# Swapping side chains on a minibinder for an anti-sigma factor antagonist

The surface this binder covered was the edge of a β-strand, along with the loops and helices beside it, on an anti-sigma factor antagonist from Amycolatopsis. It offered backbone groups for hydrogen bonding and a mix of charged and nonpolar side chains. All structures and binding changes here came from computational modelling of interfaces, and none was measured.

Target sequence: MKISRQPHPALRLRTAWPAPHAVLITARGDLDTATAADLATLLSDRLWAAPERLVVDLSEVDFLGVAGVRVLLHAALQAEQKGTALLVVTGRSPFVRRALRVTGADQRVTVADRRPEPATA

Starting binder, 84 residues: GVLHMEYRQDGEHFWWFLLVREPSGRLARVTIHVYRDRDEDGNIIFVLKIVYAYPIESIVFLFTFDTQAEALQGARRIIEELEQ

A model of the two together, with the target as the first chain:
């Protein structure tokens, strides 16, 4: 029986509000066929409220598969419909950046290697 | 403790949707999903997926088993732990 499990999640998602009308979602772990739907649900929920900005920080993502890229592309379409400025942050991870490039997603989603500065005033 | 539980089965998919009050007093929505899948070699596996959803955080656990019975037993043990 494999009931005793390690406290090592496959995916951890967090939401923060760094400024009014701005949402930050951070993801850690793997975005694959088994977990991508969890990010999709969270993105849909946050985008439904039509924030001015939504940042999806993937800098601690260890694996980004096609299922995860599709989630980001769908979120970009929803953000456009809602008038939300969507940004995907890759950090210094060459794997996440390459996954977005080889799929062409970096041409449809705004991407940066670090979070934007708060209070651009 | 479990404040509410809804069970659903659709074919070979088994879901439990729970509202749980943890000993700390924190509330979590817990989704448990058992389903058949294939690994990278094409072998049939059974997945136990558990999602703990808190207001600002979601945590996903995945376990794989060789049989449906083992995965369902894993689900039952998680529910028992949540019930106390």
């Amino acid at each position: 029986m494999k009931i005793s499990r390690q406290p090592h999640p496959a995916l951890r998602l967090r939401t923060a509000w760094p400024a009014p009308h701005a949402v930050l979602i951070t993801a850690r772990g793997d975005l694959d066929t088994a977990t991508a739907a969890d990010l999709a649900t969270l993105l849909s929920d946050r985008l439904w409220a039509a924030p001015e900005r939504l940042v999806v920080d993937l800098s601690e993502v260890d694996f980004l598969g096609v299922a995860g890229v599709r989630v980001l592309l769908h979120a970009a379409l929803q953000a456009e419909q809602k008038g939300t400025a969507l940004l995907v942050v890759t950090g210094r991870s060459p794997f996440v950046r390459r996954a977005l490039r080889v799929t062409g997603a970096d041409q449809r989603v705004t991407v940066a290697d670090r979070r934007p500065e708060p209070a651009t005033a | 403790g479990v404040l509410h539980m809804e069970y659903r089965q659709d074919g070979e998919h088994f879901w439990w949707f729970l509202l749980v009050r943890e000993p700390s007093g924190r509330l979590a929505r817990v989704t448990i999903h058992v389903y058949r899948d294939r690994d990278e070699d094409g072998n049939i596996i059974f997945v136990l997926k558990i999602v703990y959803a808190y207001p600002i955080e979601s945590i996903v656990f995945l376990f794989t088993f060789d049989t449906q019975a083992e995965a369902l037993q894993g689900a039952r043990r998680i529910i028992e732990e949540l019930e106390q």

In the starting model, the binder's fifth strand paired with the target's strand from Ala10 to Thr15. Each trial made one swap in the best design so far and was compared with that design.

## Trial 1: p.Ile56Lys

With p.Ile56Lys, the predicted association with the target deteriorated sharply. Binder Ile56, in the loop before the fifth strand, had rested against target Trp17 and shared a backbone hydrogen bond with Thr15. The lysine variant could not be placed reliably, perhaps because a flexible, charged side chain was a poor substitute for that compact nonpolar contact.

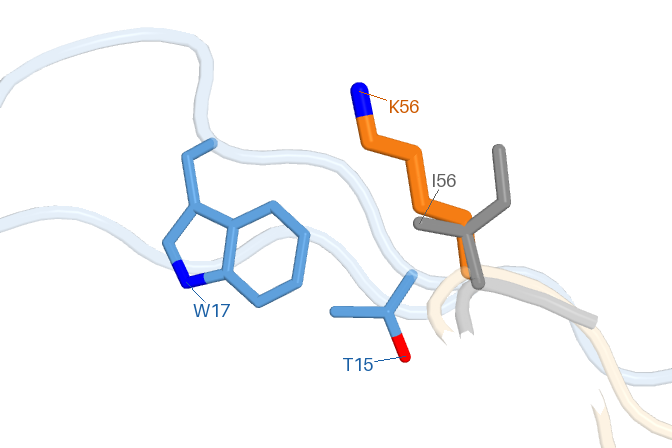
The p.Ile56Lys swap, with the old side chain in gray, the new one in orange, and target Thr15 and Trp17 in blue. These views use one predicted model apiece and draw its polar contacts as dashes; the discussion ignores those that don't recur across predictions.

## Trial 2: p.Glu57His

Swapping in p.Glu57His left a weaker predicted binder. Glu57, on the binder's fifth strand, had lain against target Arg12 and Arg14 and formed salt bridges with them. Histidine carries no negative charge to pair with arginine, a likely reason the model found no convincing arrangement.

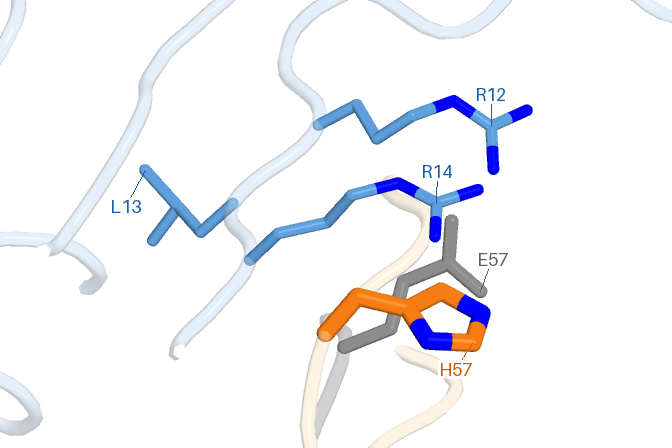
The p.Glu57His variant laid onto the earlier pose, beside target Arg12, Leu13 and Arg14.

## Trial 3: p.Leu62Phe

Given p.Leu62Phe, computed binding dropped steeply. Binder Leu62, farther along the fifth strand, had nestled against target Ala10 and Ala34. The variant's position was uncertain, but a rigid aromatic ring may have been too bulky for that space.

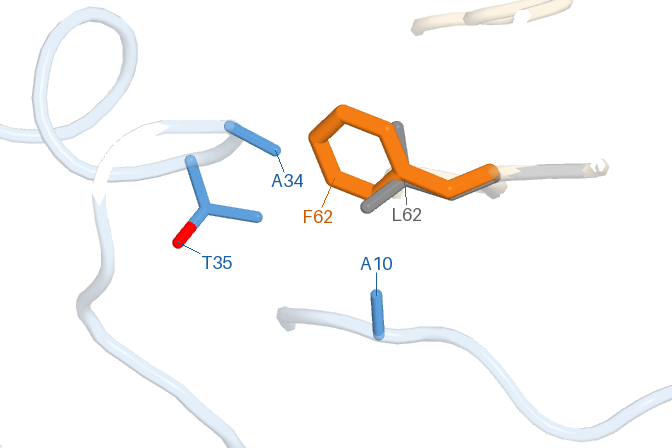
The p.Leu62Phe variant overlaid on the earlier pose, with target Ala10, Ala34 and Thr35.

## Trial 4: p.Lys49Tyr

By the model's reckoning, p.Lys49Tyr made a much weaker binder than the best design so far. From the binder's fourth strand, Lys49 had formed a salt bridge with target Asp38 and a hydrogen bond to the backbone of Ala34. No dependable complex emerged with tyrosine, whose neutral ring probably could not stand in for the charged amine.

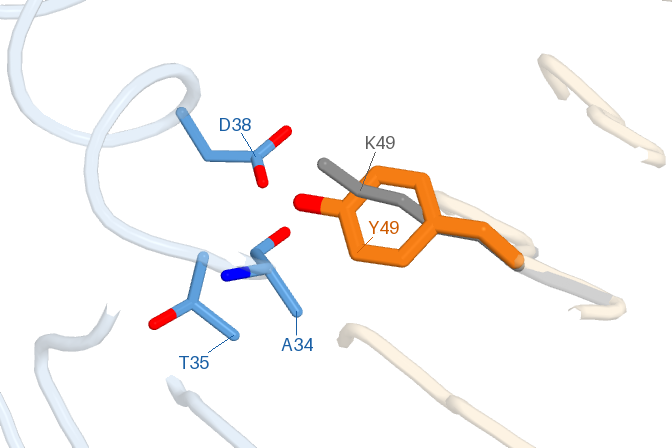
The p.Lys49Tyr variant set on the earlier pose, near target Ala34, Thr35 and Asp38.

## Trial 5: p.Glu57Tyr

Binding was modelled for p.Glu57Tyr, which hurt it badly. The swap removed the binder carboxylate that had paired with target Arg12 and Arg14, and the complex became uncertain. Aromatic rings can stack against arginine, but that apparently offered no adequate replacement here.

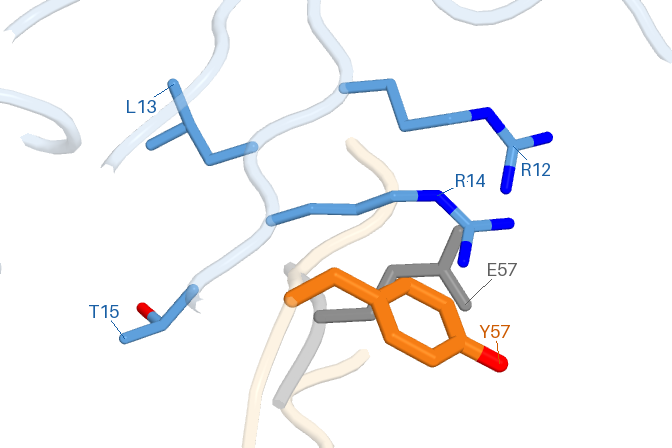
The p.Glu57Tyr variant laid onto the earlier pose, along target Arg12 to Thr15.

## Trial 6: p.Glu57Trp

The p.Glu57Trp swap compromised predicted affinity. Tryptophan put a broad, uncharged ring where the binder had made salt bridges to target Arg12 and Arg14, and no trustworthy placement followed. The contacts did not explain why it cost less than tyrosine.

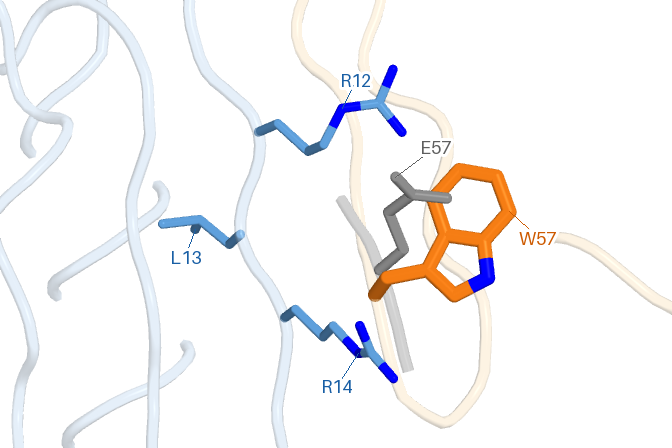
A close-up of p.Glu57Trp with target Arg12, Leu13 and Arg14.

## Trial 7: p.Glu57Gln

With p.Glu57Gln, the modelled association deteriorated. Glutamine has nearly the shape of glutamate and can still form hydrogen bonds, yet the binder no longer settled clearly against the target. This was the cleanest sign that the negative charge itself mattered beside target Arg12 and Arg14.

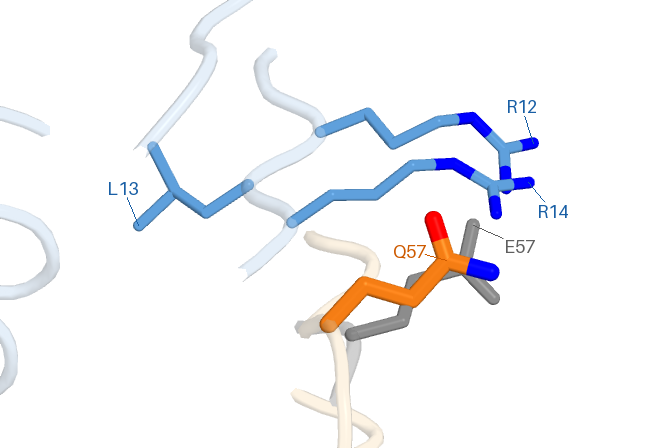
The p.Glu57Gln variant overlaid on the earlier pose, with target Arg12, Leu13 and Arg14.

## Trial 8: p.Glu57Ile

Swapping in p.Glu57Ile left a far weaker binder in the prediction. Isoleucine generally suits β-strands, but it can form neither salt bridges nor side-chain hydrogen bonds with the target's arginines. That loss probably contributed to the variant's uncertain placement. The starting sequence remained the best design so far.

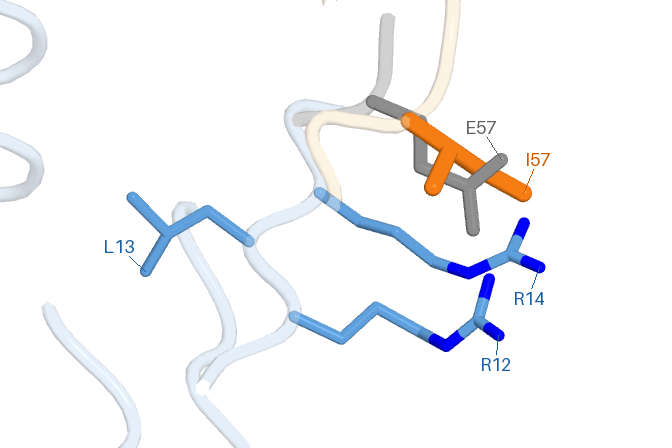
The p.Glu57Ile variant set on the earlier pose, beside target Arg12, Leu13 and Arg14.

## Trial 9: p.Ser58Ile

Given p.Ser58Ile, predicted binding rose sharply. Ser58, on the binder's fifth strand, had contributed only backbone hydrogen bonding to target Leu13. Isoleucine kept that pairing and added side-chain contact with target Leu13 and Leu42.

Burying these nonpolar surfaces likely drove the gain, even though binder Phe61 lost touch with target Pro7. The swap was carried forward.

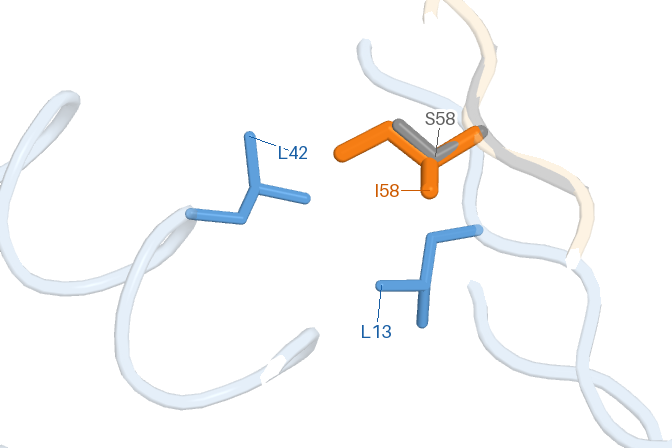
A close-up of p.Ser58Ile with target Leu13 and Leu42.

## Trial 10: p.Ile58Glu

By the model's reckoning, the p.Ile58Glu variant bound much more weakly than the best design so far. It put a charge where binder Ile58 had met target Leu13 and Leu42, and no reliable complex resulted. Leucines cannot compensate a carboxylate for lost water, so glutamate probably suited this patch poorly.

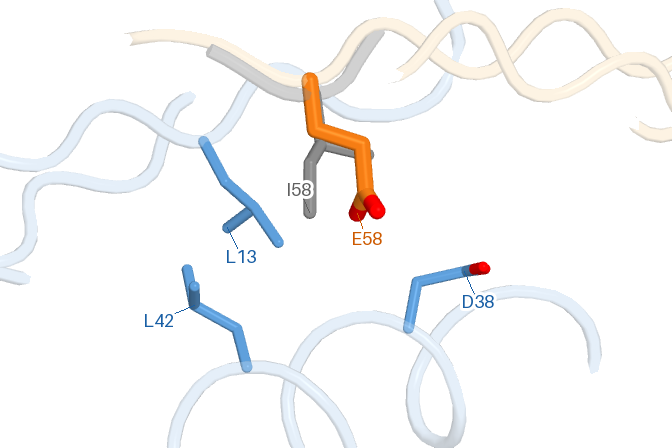
The p.Ile58Glu variant laid onto the earlier pose, near target Leu13, Asp38 and Leu42.

## Trial 11: p.Leu62Lys

Binding was computed for p.Leu62Lys, which neither helped nor hurt appreciably. Lysine kept the binder's contact with target Ala34 but lost Ala10, while binder Phe61 regained target Pro7. Its flexible hydrocarbon stem may have done part of leucine's job. Leu62 stayed.

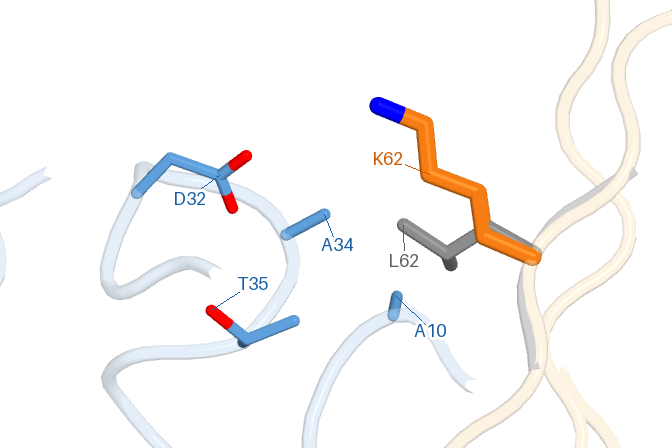
The p.Leu62Lys swap among target Ala10, Asp32, Ala34 and Thr35.

## Trial 12: p.Val60Met

The p.Val60Met swap severely compromised expected affinity. Val60, midway along the binder's fifth strand, had made backbone hydrogen bonds with target Ala10 and Leu11 while sitting against Leu11 and Asp38.

Methionine retained all of this and also reached target Thr35, so the contacts alone did not explain the loss. Short, branched valine may have fitted the space or supported the strand better.

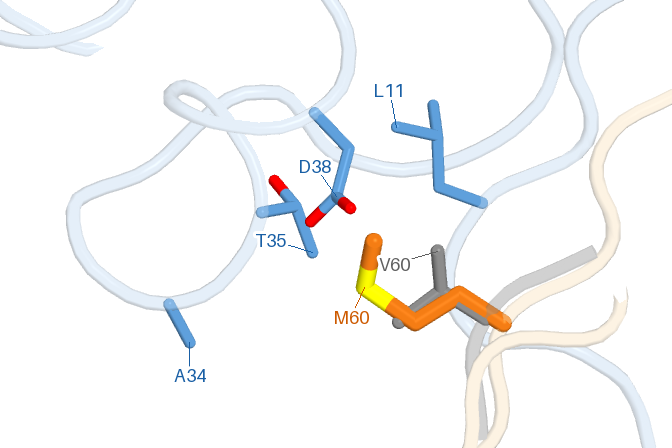
A close-up of p.Val60Met with target Leu11, Ala34, Thr35 and Asp38.

## Trial 13: p.Arg77Glu

With p.Arg77Glu, the predicted association improved. Arg77, on the binder's helix, had only grazed target Met1 and Lys2. Glutamate brushed those residues and Ile3, and binder Glu81 gained a hydrogen bond to target Ser4.

Reversing the charge may have eased repulsion near target Lys2 and the amino terminus, letting that segment settle against the helix. The swap joined p.Ser58Ile in the best design so far.

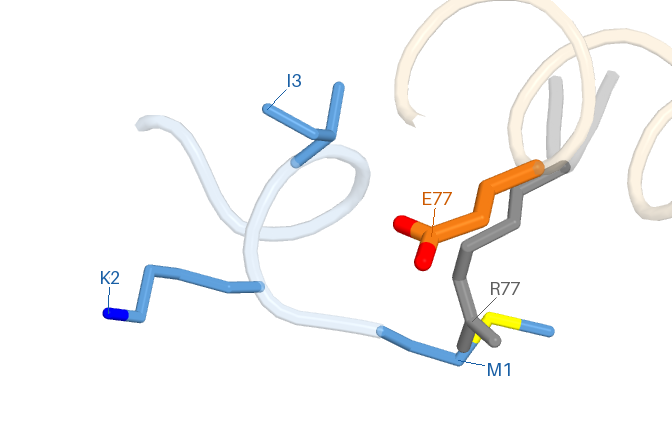
The p.Arg77Glu swap beside target Met1, Lys2 and Ile3.

## Trial 14: p.Ile78Met

Swapping in p.Ile78Met left an about equally good predicted binder. Ile78, on the binder's helix, had leaned on target Ile3, whereas methionine met Ser4 instead. The exchange appeared roughly even, and Ile78 was retained.

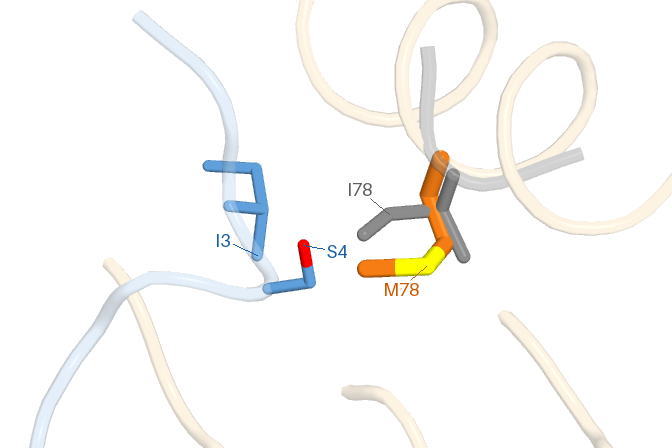
A close-up of p.Ile78Met with target Ile3 and Ser4.

## Trial 15: p.Leu62Val

Given p.Leu62Val, modelled binding stayed about level. The smaller valine still reached target Ala10 and Ala34, as binder Leu62 had. Together with the lysine and phenylalanine results, this suggested a site that accepted small or flexible side chains more readily than a ring. Leucine was kept.

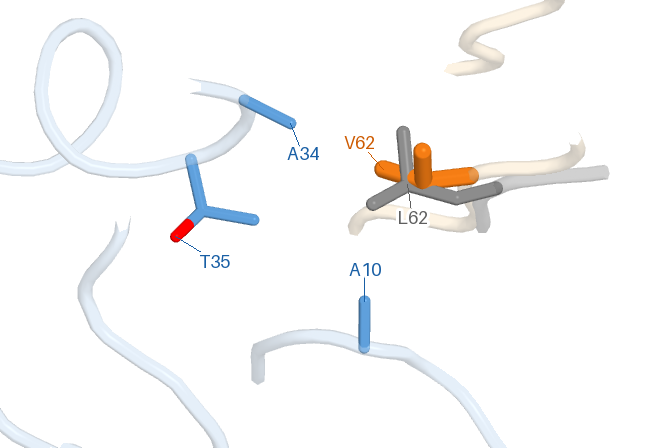
The p.Leu62Val swap near target Ala10, Ala34 and Thr35.

## Trial 16: p.Ile58Tyr

The model rated the p.Ile58Tyr variant a weaker binder than the best design so far. Tyrosine preserved the backbone pairing with target Leu13 and the contacts with Leu13 and Leu42, and added a hydrogen bond to target Asp45. No lost contact explained the decline. The flat ring may have fitted the leucines less snugly, and a hydrogen bond that competes with water often adds little.

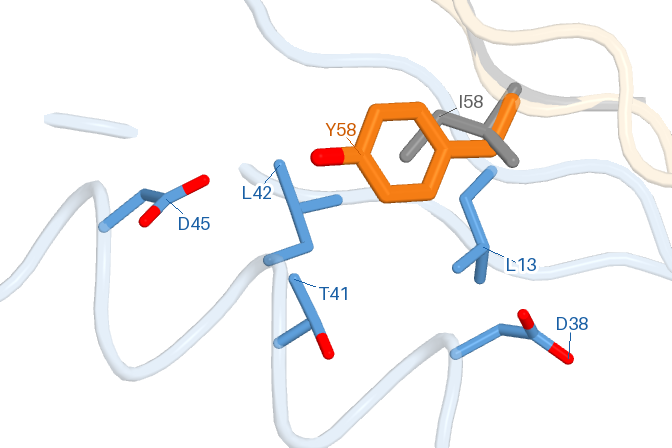
A close-up of p.Ile58Tyr with target Leu13, Asp38, Thr41, Leu42 and Asp45.

## Trial 17: p.Phe63Leu

Binding was predicted for p.Phe63Leu, which made little difference. Phe63, on the binder's fifth strand, had pressed against target Ile3 and Gln6, while leucine only skimmed Gln6. The ring's contacts therefore seemed dispensable, though the swap was not carried forward.

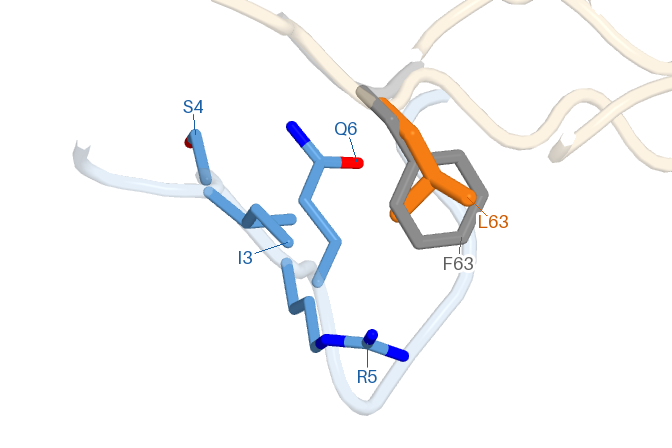
The p.Phe63Leu swap alongside target Ile3, Ser4, Arg5 and Gln6.

## The best design: p.Ser58Ile/p.Arg77Glu

The best design overall carried p.Ser58Ile/p.Arg77Glu. Its predicted binding was far better than that of the start, and its interface was modelled with confidence.

Final sequence: GVLHMEYRQDGEHFWWFLLVREPSGRLARVTIHVYRDRDEDGNIIFVLKIVYAYPIEIIVFLFTFDTQAEALQGAREIIEELEQ

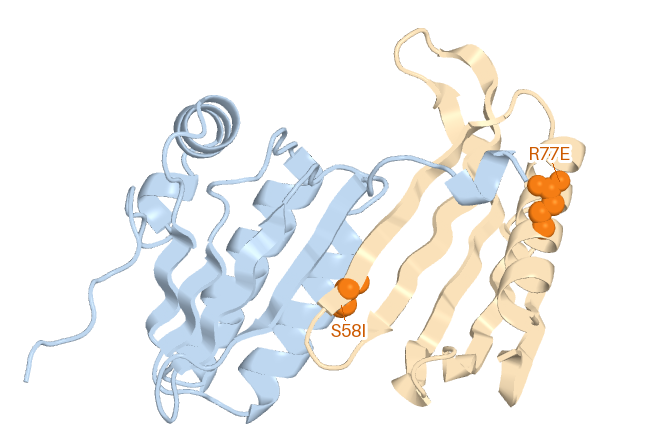
The whole final complex, with the target in pale blue, the binder in pale orange and the side chains changed by p.Ser58Ile/p.Arg77Glu as orange spheres.

## What this target wants from a binder

The predictions favored a binder strand paired with target Ala10 to Thr15 through the backbones of binder positions 56, 58 and 60. Each did best with a branched, nonpolar side chain: Ile56 against target Trp17, Ile58 against target Leu13 and Leu42, and Val60 against target Leu11 and Asp38.

Around that core, they favored complementary charges: binder Glu57 by target Arg12 and Arg14, binder Lys49 by target Asp38, and binder Glu77 near the target's amino terminus. Other binder positions were more forgiving, with 62 accepting valine or lysine, 63 leucine and 78 methionine.

The changes to avoid in the binder, by these predictions, were removing the charge at 49 or 57, placing lysine at 56 or glutamate at 58, and adding bulk with tyrosine at 58, methionine at 60 or phenylalanine at 62. Even where a larger side chain reached more of the target, as at 58 and 60, the compact, branched one gave better predicted binding.